The binder covered a patch of shikimate kinase, from an unclassified Candidatus Omnitrophota bacterium, that spanned a lysine-rich helix, a strand with exposed hydrophobic side chains, and the helices beyond it.

Target sequence: MNRNIILIGFMGAGKTVAANELAKRLKRMVFSTDLLIEQKEGKSIAEIFKVNGEDYFRRQEEAVVADLSKKDNLIIDCGGGVFLNPKNRKSLKKNGLTFYLAASPEVVHQRTRNSRQRPLLNTSDPKKVIKDLLAKREQFYKQADHTIDTDGKTNEQVCNEIEEILSHG

Starting design, an 86-residue minibinder: MLSKKEKKEEKKALKEAKKLLKEGKYPEAYAIANELIYKFGFDSSPEVDEVYDEAVKGSRENESPEMRKTQHKLQYQLYEKYIIKN

The binder's helices 2 and 3 and the loop between them lay against target residues N20 to M29. Its helix 4 ran from the target's E38 and Q39 across F31 and L36 toward L68. Nothing was measured in the lab: every structure and every effect was computed. Each mutant was made from, and compared with, the best design so far, called the template. Substitutions always refer to binder residues.

The double mutant D49W, Y79V was predicted to bind far more weakly. D49 had formed a salt bridge with the target's K27, while Y79 had rested on F31, L36, D67 and L68 and hydrogen-bonded to D67. Tryptophan lacks the charge and valine the reach, but the mutant could not be placed reliably, and neither substitution could be singled out.

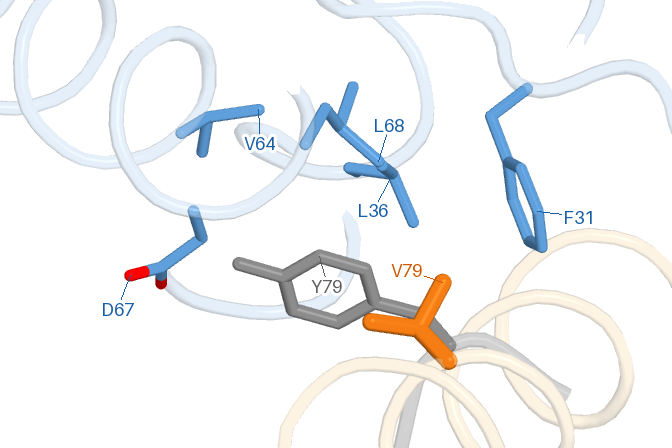
Y79V beside the target's F31, L36, D67 and L68, with the old side chain gray, the new one orange and target residues blue. Each close-up shows one of several predicted models, with close polar atoms joined by dashes; the text goes by what most predictions agree on, which may be fewer bonds.

R60L was expected to make little difference. The arginine, on helix 3, had only grazed the target's V17, and leucine made no lasting contact, as one might expect at the fringe of an interface.

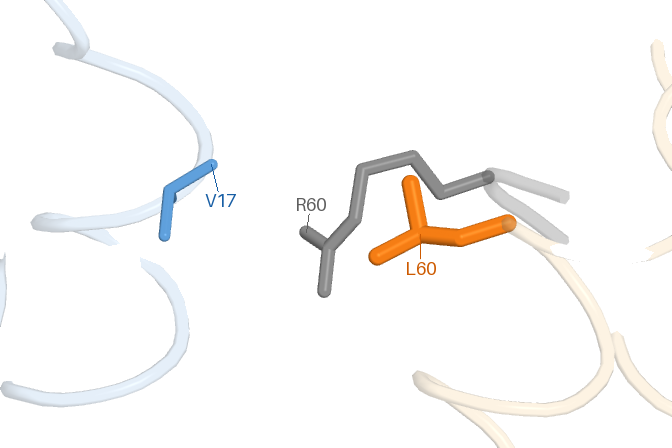
R60L near the target's V17.

Together, D53S and H72K were expected to help, and both entered the template. D53 had paired with the target's K24 but sat close to the like-charged E21; serine removed that repulsion and hydrogen-bonded to K24. On helix 4, lysine kept the histidine's packing against L35, E38 and Q39 and turned a hydrogen bond with E38 into a salt bridge. The binder's L78 also reached M29. Either improvement in charge matching could have been responsible.

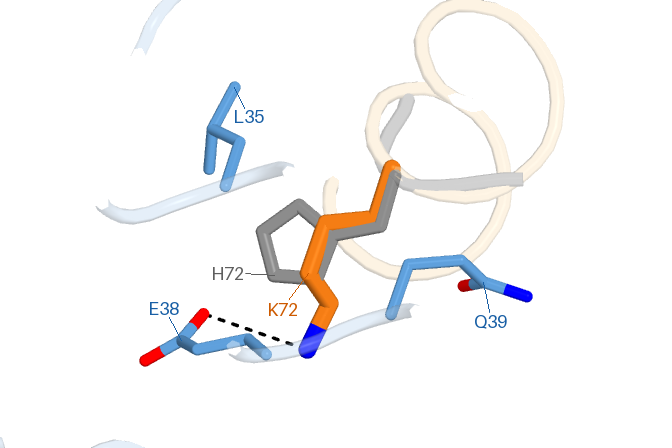
H72K with the target's L35, E38 and Q39.

With Y79L, predicted binding weakened. Leucine still touched the target's F31 and L36 but lost L68 and D67, hydrogen bond included, and the binder's I83 also lost D67. Hydrophobicity alone seemed insufficient where tyrosine had offered a long ring with a polar tip.

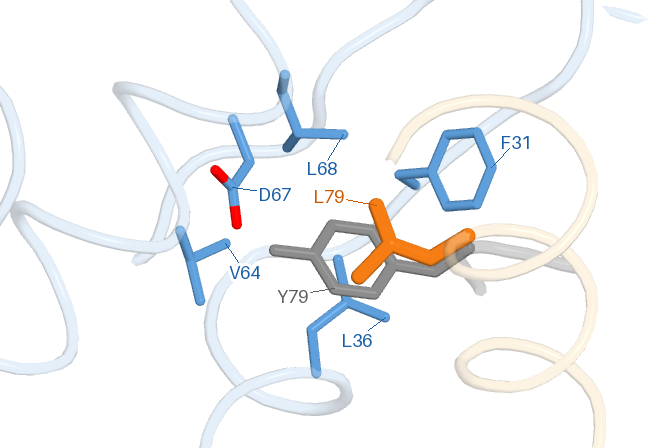
Y79L among the target's F31, L36, D67 and L68.

Y82P was expected to hurt badly. The tyrosine had lain against the target's M29, and the mutant had no dependable binding arrangement. Proline lacks a backbone amide hydrogen, so it probably distorted helix 4 right beside I83, in addition to removing the ring.

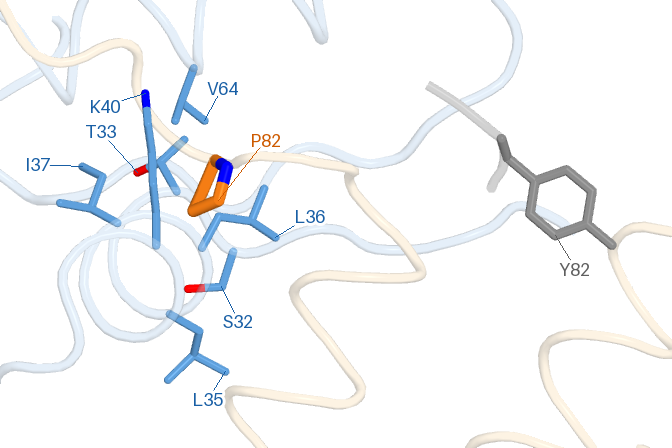
Y82P laid onto the template's pose, with target residues including L35, L36 and K40.

Combining G41D with I83E gave much weaker predicted binding. Loop position 41 only brushed the target's K27, before and after. I83, however, had nestled among F31, D67, L68, K71 and L74, whereas glutamate merely skimmed K71, and the binder's I84 took over some of the packing. A carboxylate would suit that largely hydrophobic site poorly, though G41D may have contributed.

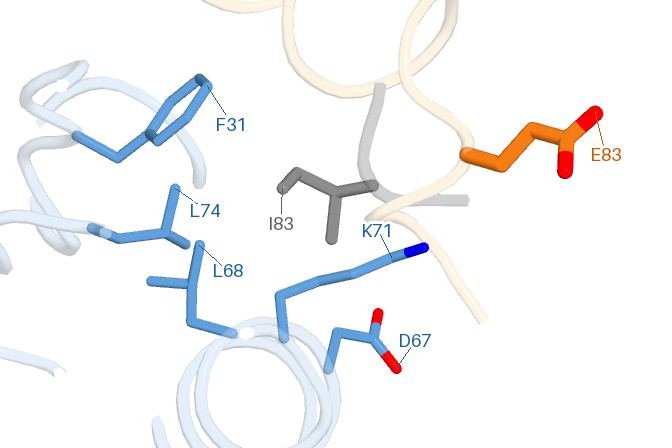
I83E with the target's F31, D67, L68, K71 and L74.

The helix 2 mutant N34Y was predicted to bind more weakly. Asparagine had touched the target's M29; tyrosine instead lay on V30 and hydrogen-bonded to its backbone. Although I37 and R68 gained contacts, the binder's Y30, Y52 and V56 each lost an interaction with N20. The larger ring may have shifted this side of the binder.

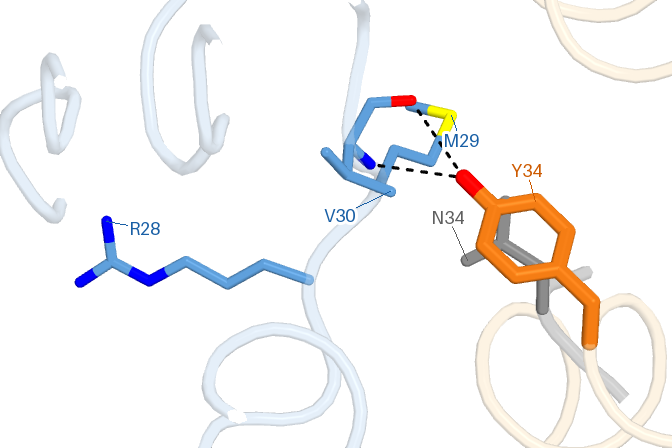
N34Y beside the target's R28, M29 and V30.

I83N was expected to hurt. The isoleucine's packing around the target's F31, L68 and L74 gave way to a backbone hydrogen bond with K71, and I84 again moved in without making up the loss. This single substitution suggested that even an uncharged polar side chain was a poor fit there.

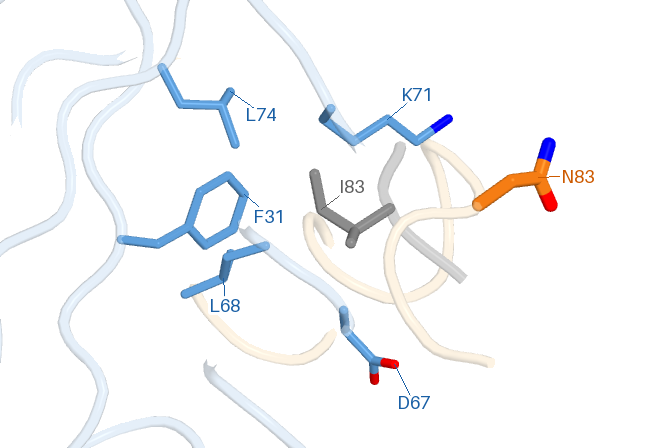
I83N with the target's F31, L68, K71 and L74.

R68Y with K72Q left predicted binding about the same. Both helix 4 salt bridges to the target's E38 became hydrogen bonds, and the new tyrosine added packing on L35 and E38. Neutral partners apparently could serve E38, although a gain at one position might have masked a loss at the other.

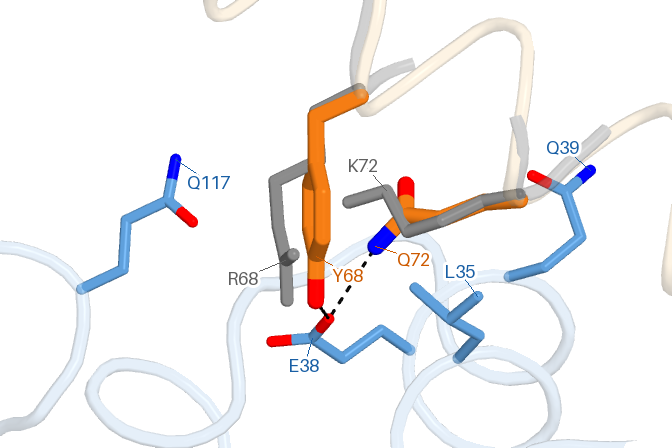
R68Y and K72Q near the target's L35, E38, Q39 and Q117.

For Y38G the prediction was tighter binding, and this mutant became the template. The helix 2 tyrosine had leaned on the target's M29, whereas glycine hardly reached M29 or K27. The binder's L78 lost M29 too, but N34 gained a hydrogen bond to the backbone of V30. Removing bulk perhaps let helix 2 settle closer to the strand.

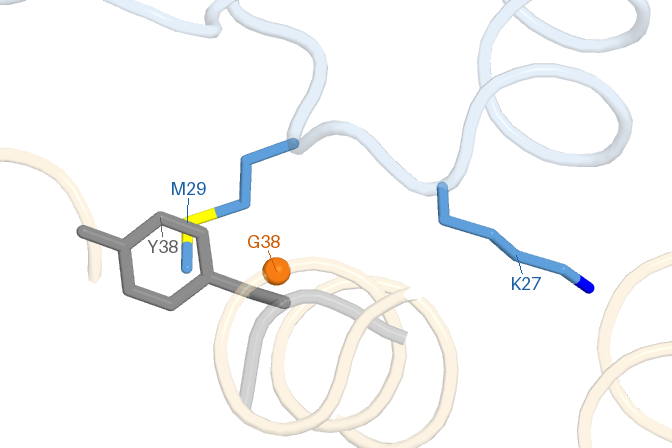
Y38G beside the target's K27 and M29.

F42K was expected neither to help nor to hurt. The loop phenylalanine had covered the target's L26 and K27, and lysine kept only K27. The contact with L26 therefore appeared dispensable.

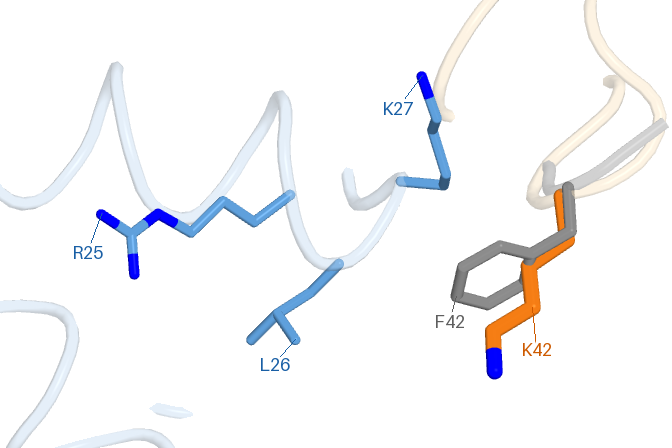
F42K next to the target's R25, L26 and K27.

Pairing G38Y with F42K weakened predicted binding. The restored tyrosine again met the target's M29, as did L78, while K42 scarcely reached K27. The binder's N34 lost both M29 and its bond to V30, and Y52 lost a bond to N20. Since F42K alone had been neutral, the bulk at position 38 was the likely cause.

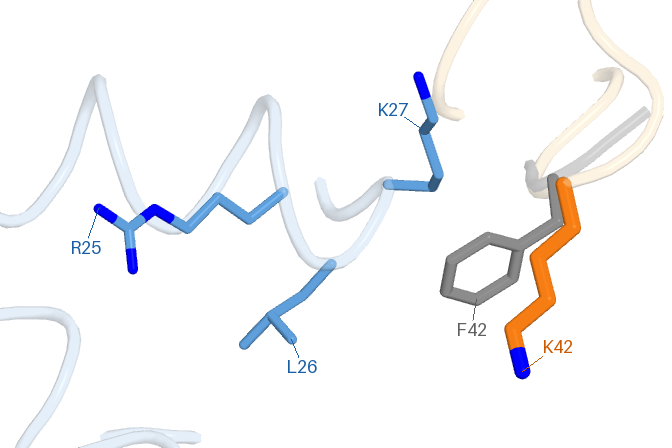
F42K in the double mutant, with the target's R25, L26 and K27.

S53A had no appreciable effect on predicted binding. Alanine gave up the serine's hydrogen bond to the target's K24 and stayed only marginally in touch. That bond seemed to matter little; if position 53 had contributed to the earlier gain, shedding the negative charge near E21 was the likelier reason.

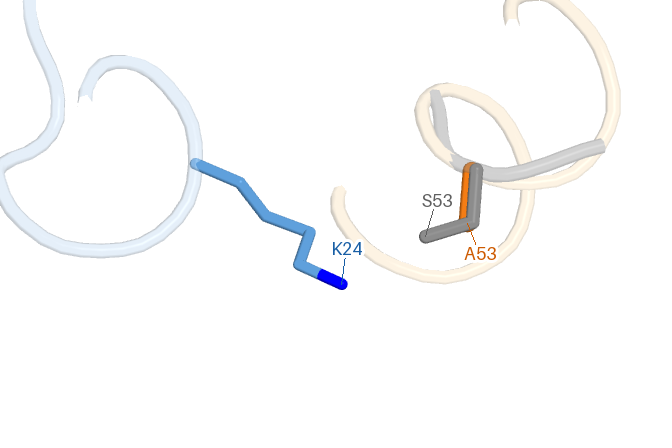
S53A beside the target's K24.

The combination of G38E and F42Y was expected to hurt. Glutamate reached the target's M29, which glycine had hardly done, and tyrosine kept the phenylalanine's packing while adding a hydrogen bond to the backbone of L26. Yet the binder's N34 lost M29 and V30, and I37 lost R28. This again fitted crowding at position 38, although neither substitution was tested alone.

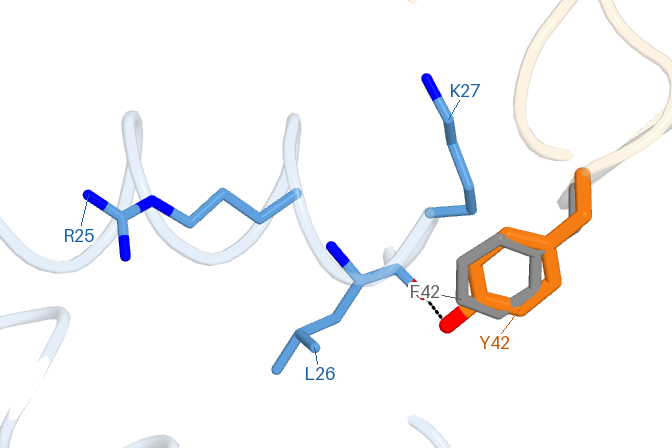
F42Y with the target's R25, L26 and K27.

Predicted binding held steady with Y30K. Lysine kept the hydrogen bond from helix 2 to the target's N20 but not the ring's packing. The binder's N34 gained a bond to the backbone of R28, while Y52 lost one to N20. A long polar side chain seemed to be enough here.

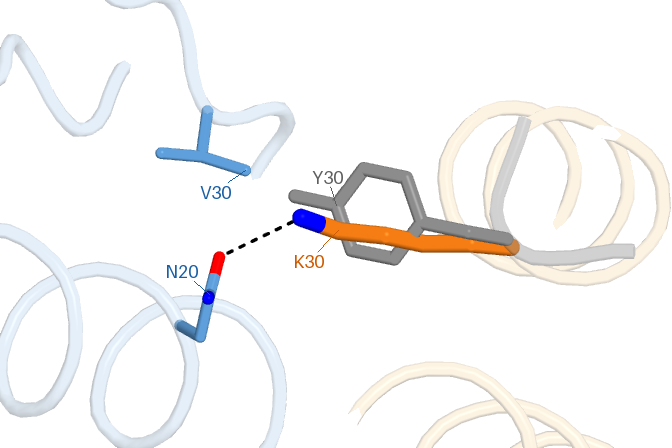
Y30K near the target's N20 and V30.

I37Y was predicted to bind more tightly and was carried forward. The helix 2 isoleucine had touched the target's K27 and R28; tyrosine kept both and extended to A23 and K24. Lysine and arginine have long aliphatic stems, which probably gave the ring a broad surface to lie on.

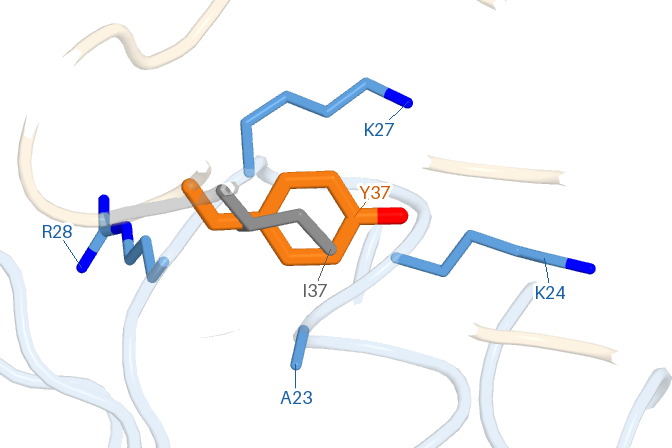
I37Y against the target's A23, K24, K27 and R28.

Y79K was expected to hurt severely. It removed the ring that had spanned the target's F31, L36, D67 and L68, and no trustworthy complex emerged. Lysine might in principle have paired with D67, but like leucine it could not reproduce the flat aromatic surface, and its charge probably sat badly among the hydrophobic residues.

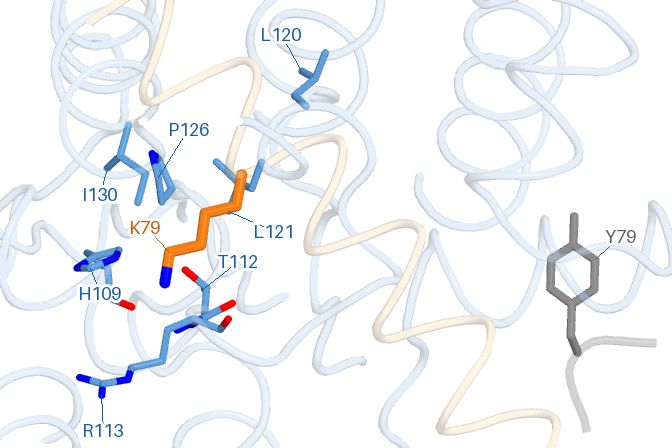
Y79K laid onto the template's pose, with target residues including H109, R113 and L120.

The best design overall carried I37Y, Y38G, D53S and H72K. It was predicted to bind far more tightly than the starting design, with a confidently modelled interface.

Final design: MLSKKEKKEEKKALKEAKKLLKEGKYPEAYAIANELYGKFGFDSSPEVDEVYSEAVKGSRENESPEMRKTQKKLQYQLYEKYIIKN

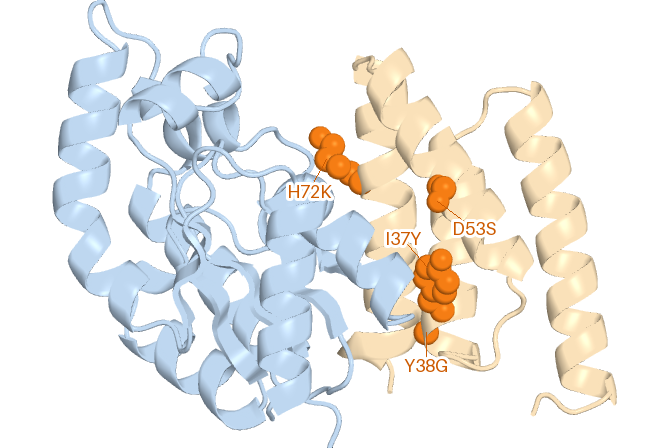
The final complex, with the target pale blue, the binder pale orange and side chains that differ from the start as orange spheres.

Above all, the predictions favored a well-filled hydrophobic patch around the target's F31, L36, L68 and L74. That meant an intact helix 4 with tyrosine at binder position 79, its hydroxyl reaching D67, and a hydrophobic side chain such as isoleucine at 83. Leucine or lysine at 79, proline at 82 and polar residues at 83 were the things to avoid.

On helix 2, the predictions favored an aromatic ring at 37 lying across the target's A23, K24, K27 and R28. They preferred glycine to a bulky residue at 38, and asparagine to tyrosine at 34, next to the backbone of V30. Around the edges, they were consistent with a small neutral residue at 53, near the target's E21, and with basic or hydrogen-bonding side chains at 68 and 72, facing E38. Positions 30, 42 and 60 each tolerated a quite different side chain.